The target is SsrA-binding protein, with the sequence: MNVKKRKSKNLINRKAKFEYTFVETLEAGMVLTGEEIKAVRANQLQLAGSHIKIIGGEAWWVGGIISVATGDQQRTRKLLLHSEEINRLIGKSEEKGLTIVPTKLYLKHGRAKLEIALARGKKLHDKREISKKRDIERETRRNFKSK

The starting design is a minibinder of 68 residues: SAKRLLERIYDLMMKRFNELVDEFMRENGIDVDESDDLVDWDAFMKTPDGQRLKAYFAESQDMKEAAQ

A model of the two together, with the target as the first chain:
Amino acid sequence: MNVKKRKSKNLINRKAKFEYTFVETLEAGMVLTGEEIKAVRANQLQLAGSHIKIIGGEAWWVGGIISVATGDQQRTRKLLLHSEEINRLIGKSEEKGLTIVPTKLYLKHGRAKLEIALARGKKLHDKREISKKRDIERETRRNFKSK
Amino acid sequence: SAKRLLERIYDLMMKRFNELVDEFMRENGIDVDESDDLVDWDAFMKTPDGQRLKAYFAESQDMKEAAQ
């Protein structure tokens, strides 16, 4: 029986695609160690739950996990973007409700690339219900305390 | 520790999320070994599973904030 080729879910940030609407995407370069490249080829990484921060005019991938045997698996990694791209992200990221998330990681001609997106959180279909649940919980607590 | 428990809950949540996305892809005739780019994420969000996942992710974030 032939085993179906399994798609690498760890190279794609499905959670981000589920939770966000992407306003703009960019490809960033990233320098990985040999051990990190090996881990990426073995699909030993996690993009979900990480973000990009702009600090000191540089872009950084924060909270990403690449599972290496030695070293810091969750090290903050500098992203390589043109200065115009960084300046645009700074201006856009100051808009309320926008964040920068990784969407996928891939190797291109032996070099690591991280696709990043300027993203806005999606409204839940049940957002009204969640807010109603919270309001009911607050009313219950108040009634319990005051009565 | 509360941090370690939250990490395990998150891992279980991500495992279930991926299973449900794969099921959605199969139900819509998308080979799970093809591209996620074929997935209609808005349509998935509107399914009962998608709605439960969204609430679950929001509740998990609230627990993380409360623990800090």

All structures and outcomes here are computed predictions, and none has been confirmed by experiment.

The first candidate makes the swaps Y10F, N18D and M45A within the binding region, which together are predicted to favor binding. Binder Tyr10 only grazes target Lys15, Ala48 and Gly49, whereas Phe10, lacking the hydroxyl, settles against Lys15 and Ala48. Binder Asn18 rests on target Lys9 and hydrogen-bonds to Arg14; Asp18 instead forms a salt bridge with Arg14, its negative charge suiting this basic patch. Binder Ala45 gives up most of methionine's contact with target Phe18, and binder Asp36 leaves target Ile12. The gains presumably outweigh the losses, though no single swap can be credited. This candidate becomes the reference, the best design so far, on which further swaps are made.

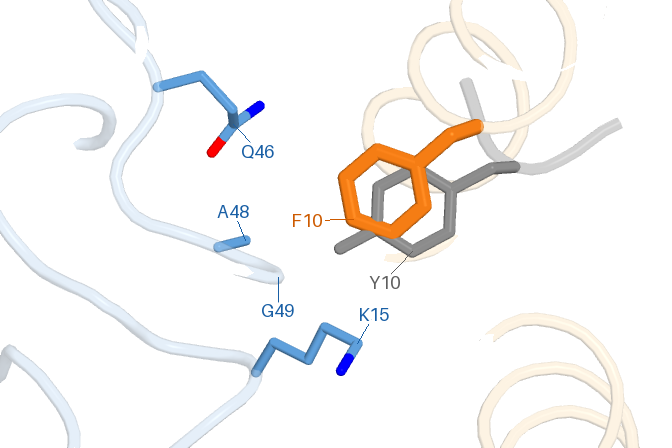
Y10F beside target Lys15, Gln46, Ala48 and Gly49, with the old side chain gray, the new one orange and target residues blue. In every panel, a dashed line is a polar contact in that particular model; only those that persist from model to model count as bonds in the text.

The helix swaps E7D, F17R and F57Y in the binder greatly weaken predicted binding, and no reliable pose emerges. In the reference, binder Phe17 lies against target Arg14, Lys15 and Phe18, and binder Phe57 against target Lys15, Phe18 and Glu19, while binder Glu7 merely brushes target Gln74. Arginine would bring positive charge to an already positive patch, and tyrosine a hydroxyl to a packed surface. Either could be responsible, and the reference stands.

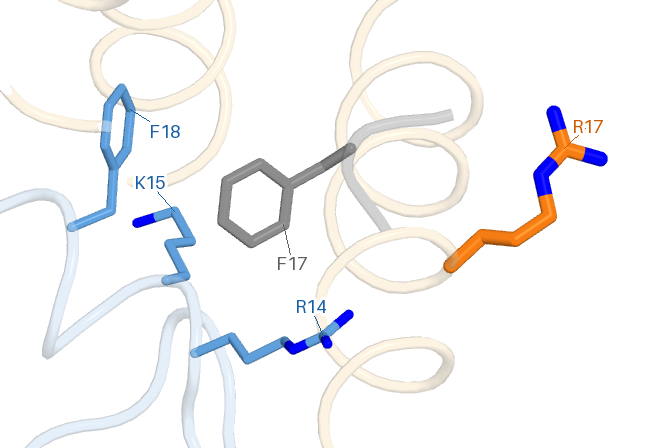
F17R, laid onto the reference pose, with target Arg14, Lys15 and Phe18.

Relative to the reference, the candidate with F24R and M25K is predicted to bind better. The contacts do not explain why. Binder position 24 makes no lasting contact before or after, and binder Lys25 places a like charge near target Arg14, which methionine only skims. Both swaps are carried forward.

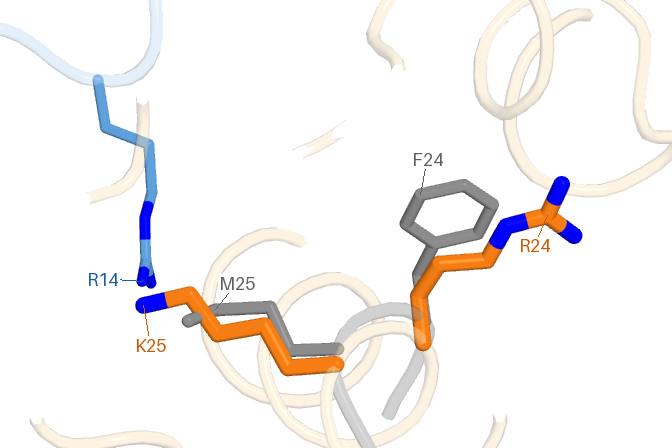
M25K and F24R, shown with target Arg14.

Together, D37E, A45W and L53M render the binder far less potent in the prediction, which cannot settle on a bound arrangement. In the reference, binder Asp37 forms a salt bridge with target Lys17, and binder Ala45 and Leu53 both rest on target Phe18. Tryptophan may crowd that ring, methionine may fit it less snugly, and the longer glutamate may misplace the charge. None is kept.

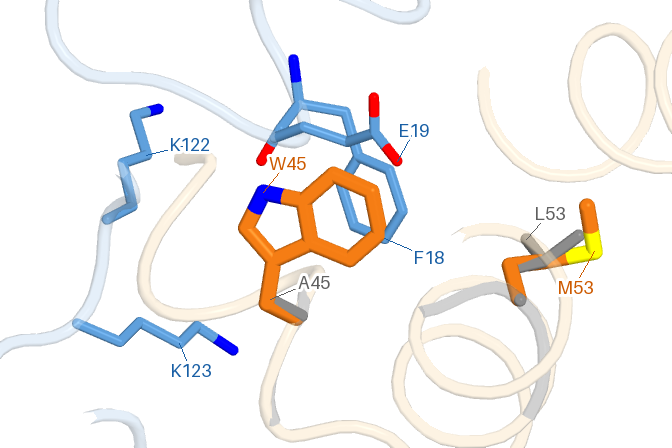
A45W and L53M, laid onto the reference pose, with target Phe18, Glu19, Lys122 and Lys123.

The binder next receives D33Q, F57Y and K64Q. The computed outcome is a steep decline, with no dependable pose, and the swaps are dropped. Glutamine removes the charge that pairs binder Asp33 with target Lys5, while binder Lys64 has only a marginal contact with target Gly49 to lose. F57Y now appears in two poor candidates, which suggests, without proving, that a hydroxyl is unwelcome where this ring meets target Lys15, Phe18 and Glu19.

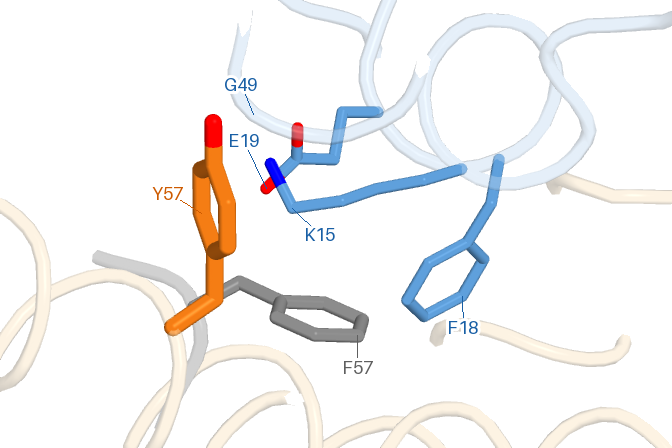
F57Y, laid onto the reference pose, with target Lys15, Phe18, Glu19 and Gly49.

With F17L, K46A and Y56A, the binder's modelled grip on the target is tighter than before. Binder Leu17 covers the same target residues as phenylalanine, namely Arg14, Lys15 and Phe18, and binder positions 46 and 56 have no stable contact in either form. The pose shifts, so the smaller hydrophobic side chain may let the helix seat better, although the alanines could also act indirectly. All three swaps enter the reference.

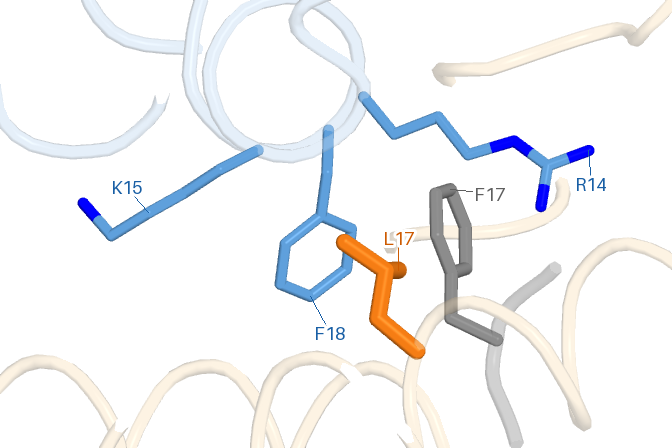
F17L, shown with target Arg14, Lys15 and Phe18.

Within the binding region, L17F, V21T and D37N are predicted to disfavor binding strongly, leaving the binder's placement uncertain. Phenylalanine at binder position 17 is compatible with earlier references, so its return seems an incomplete explanation. Threonine adds polarity where binder Val21 leans on target Arg14, and asparagine removes the charge that binder Asp37 offers target Lys17. The reference is unchanged.

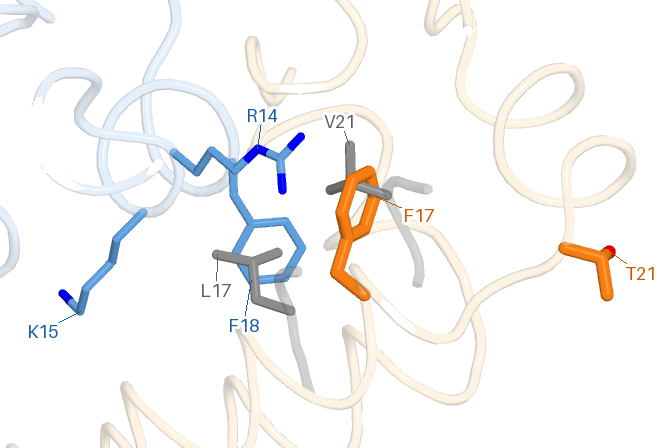
L17F and V21T, laid onto the reference pose, with target Arg14, Lys15 and Phe18.

The loop swaps E34V and D37N, with the helix swap K54L, sharply weaken expected binding and yield no trustworthy pose. Binder Glu34 has no regular partner, but the salt bridge from binder Asp37 to target Lys17 is again forfeited. Binder Lys54 lies along target Phe18, where a branched leucine may fit less well. The recurrence of D37N points tentatively to the lost charge, and the candidate is set aside.

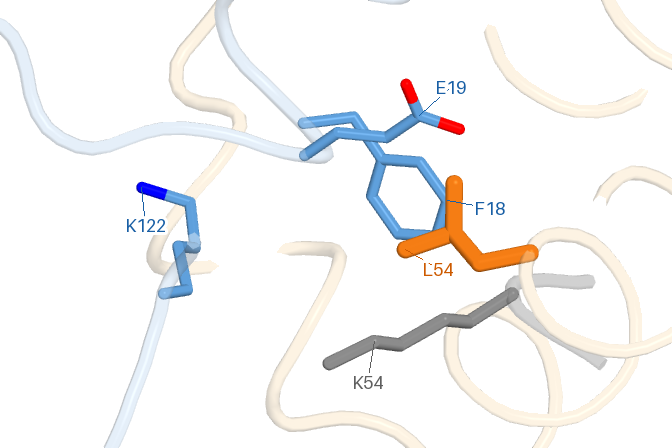
K54L, laid onto the reference pose, with target Phe18, Glu19 and Lys122.

Compared with the reference, the candidate carrying F10L, K25R and D42G is expected to bind far worse. It has no well-defined pose and is discarded. Leucine may not span target Lys15, Gln46 and Ala48 as binder Phe10 does, and arginine at binder position 25 retains the like charge near target Arg14. Glycine removes the salt bridge from binder Asp42 to target Lys122 and may also loosen the binder's second helix.

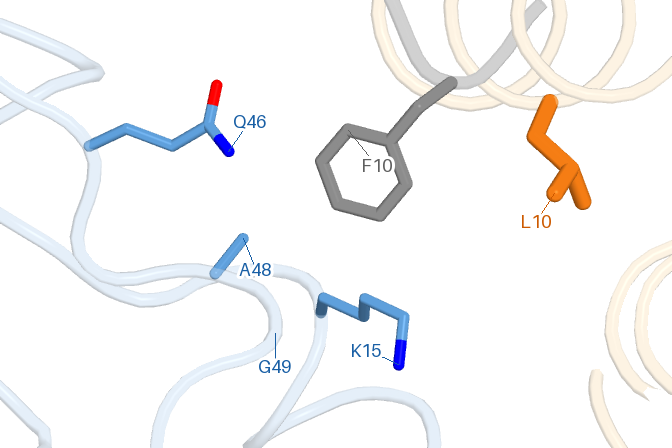
F10L, laid onto the reference pose, with target Lys15, Gln46, Ala48 and Gly49.

The swaps M14F, F44Y and Q51I render the binder much less potent as modelled, with no convincing placement on the target. In the reference, binder Met14 fits against target Lys15 and Ala48, where a rigid ring may be too bulky. Binder Phe44 meets target Phe18, where an added hydroxyl may be hard to bury. Binder Gln51 has no persistent contact. These swaps are not retained.

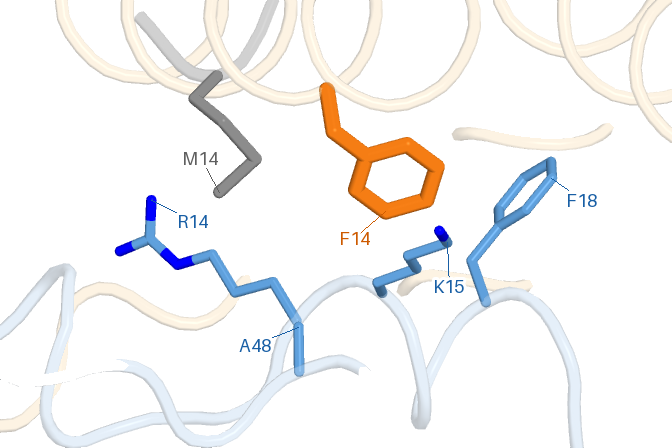
M14F, shown with target Arg14, Lys15, Phe18 and Ala48.

Two swaps are made to the binder, E27A and K54R, and the predicted outcome is essentially no change. Binder position 27 has no steady partner either way. In a shifted pose, binder Arg54 keeps lysine's contact with target Phe18, reaches target Lys122 and Leu124, and hydrogen-bonds to the Lys122 backbone. Binder Gln51 also meets target Leu124. These extra contacts bring no clear advantage, so the reference stays.

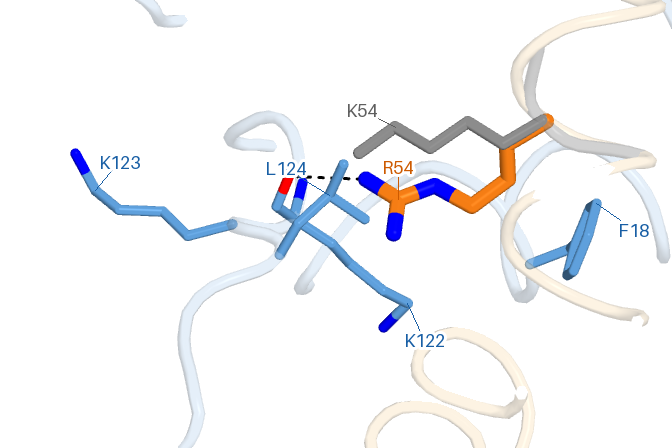
K54R, with the old binder laid onto the new pose, beside target Phe18, Lys122, Lys123 and Leu124.

With E34L and L53M, the binder's computed grip is far looser than before, and its position is unresolved. Binder Leu53 sits against target Phe18, and this second poor result with methionine suggests that leucine's branched shape matters there. Yet binder Glu34, despite lacking a stable contact, has also been replaced in two poor candidates, and its charge may help near a basic surface. Neither swap is adopted.

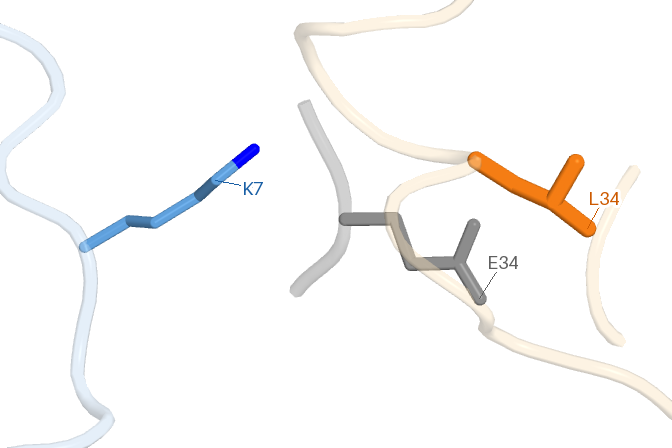
E34L, laid onto the reference pose, with target Lys7.

In and around the binding region, K25A, D33N and K54R are predicted to disfavor binding heavily, and no credible pose is found. The contacts offer little explanation. Alanine removes the like charge of binder Lys25 near target Arg14, binder Asp33 has no consistent partner in this reference, and K54R, beside target Phe18, is tolerated when paired with E27A. The reference is retained.

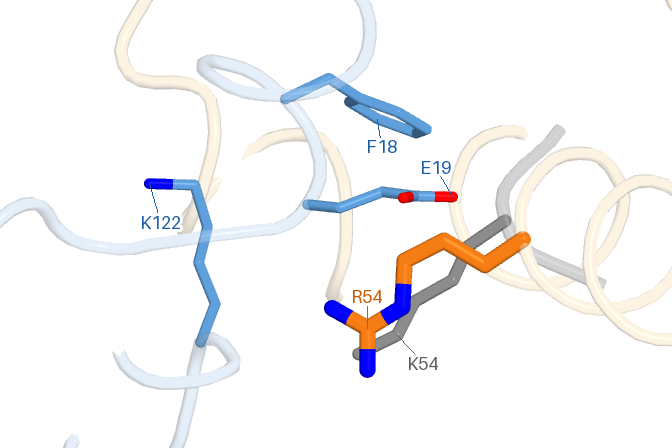
K54R, laid onto the reference pose, with target Phe18, Glu19 and Lys122.

The helix swaps A2L and D18N, with the loop swap D37E, greatly weaken modelled binding. The binder adopts a different pose, in which none of the new side chains holds a contact. Binder position 2 has none to lose, but the salt bridges from binder Asp18 to target Arg14 and from binder Asp37 to target Lys17 both disappear. These pairs plausibly help to orient the binder, and the swaps go no further.

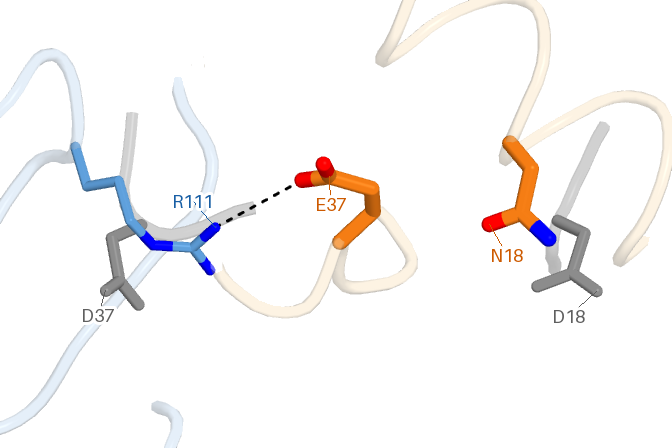
D18N and D37E, with the old binder laid onto the new pose, shown with target Arg111.

Against the reference, the candidate with L17V, D36N and A45G is predicted to bind much worse. It finds no settled pose and is dropped. Valine may be too short to cover target Arg14, Lys15 and Phe18 as binder Leu17 does, and asparagine cannot reproduce the salt bridge from binder Asp36 to target Arg14. Glycine removes the methyl group that binder Ala45 sets against target Phe18 and Lys122. Both valine and glycine also suit helices less well than the residues they replace.

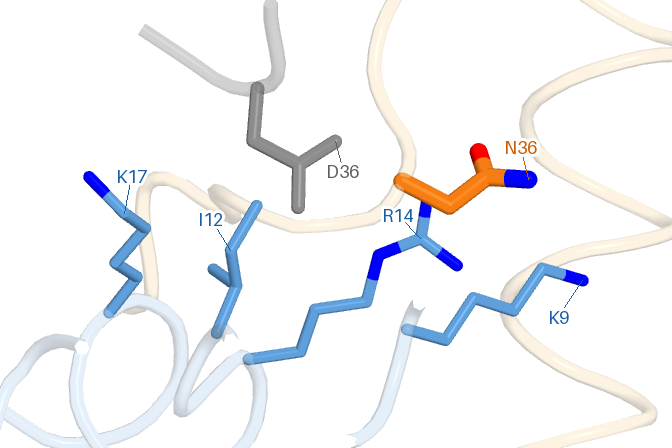
D36N, laid onto the reference pose, with target Lys9, Ile12, Arg14 and Lys17.

The pair F10H and D22H renders the binder far less potent in the prediction. The pose shifts, and binder His10 touches and hydrogen-bonds to target Glu19 in place of phenylalanine's contacts with target Lys15, Gln46 and Ala48. Binder His22 scarcely reaches target Lys9 and Arg14, both of which form salt bridges with the aspartate it replaces. The new hydrogen bond apparently cannot repay the lost packing and charge pairing, so the reference holds.

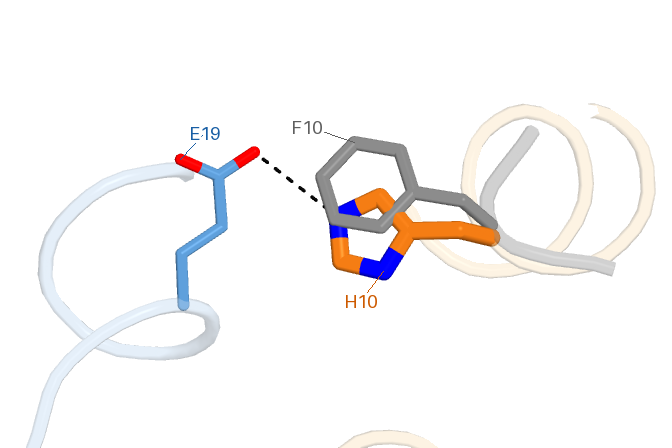
F10H, with the old binder laid onto the new pose, beside target Glu19.

The best design overall is the sixth candidate, which carries Y10F, F17L, N18D, F24R, M25K, M45A, K46A and Y56A. It is predicted to bind far better than the starting design, through a confidently modelled interface.

Its sequence is: SAKRLLERIFDLMMKRLDELVDERKRENGIDVDESDDLVDWDAFAATPDGQRLKAAFAESQDMKEAAQ

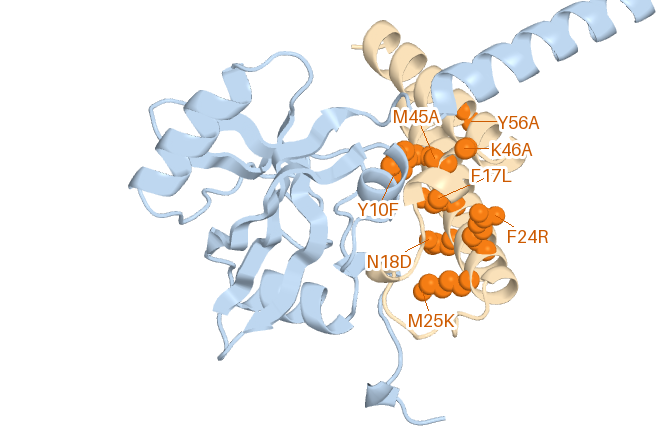
The whole final complex, with the target pale blue, the binder pale orange and the side chains that differ from the start as orange spheres.

For this target, the predictions favor a largely hydrophobic center bordered by acidic side chains. Target Phe18 is surrounded by binder Leu17, Trp41, Phe44, Ala45, Leu53, Lys54 and Phe57, some of which also lie along the long side chains of target Arg14, Lys15 and Lys17. Binder Phe10 and Met14 extend this nonpolar surface over target Lys15 and Ala48, and binder Val21 rests on target Arg14. At the border, binder Asp18, Asp22 and Asp36 pair with target Arg14, Asp22 also with target Lys9, Asp37 with target Lys17, and Asp42 with target Lys122.

The predictions disfavor candidates that neutralize these aspartates or lengthen binder Asp37, and those that bring charge or polarity to binder positions 10, 17, 21, 44 or 57. Size and shape also appear to matter, with methionine preferred at binder position 14, leucine at 17 and 53, and alanine at 45. Because every candidate combines swaps, each of these preferences is an inference. Taken together, they favor keeping a close nonpolar fit around target Phe18 and short acidic partners for its basic neighbors over simply adding contacts.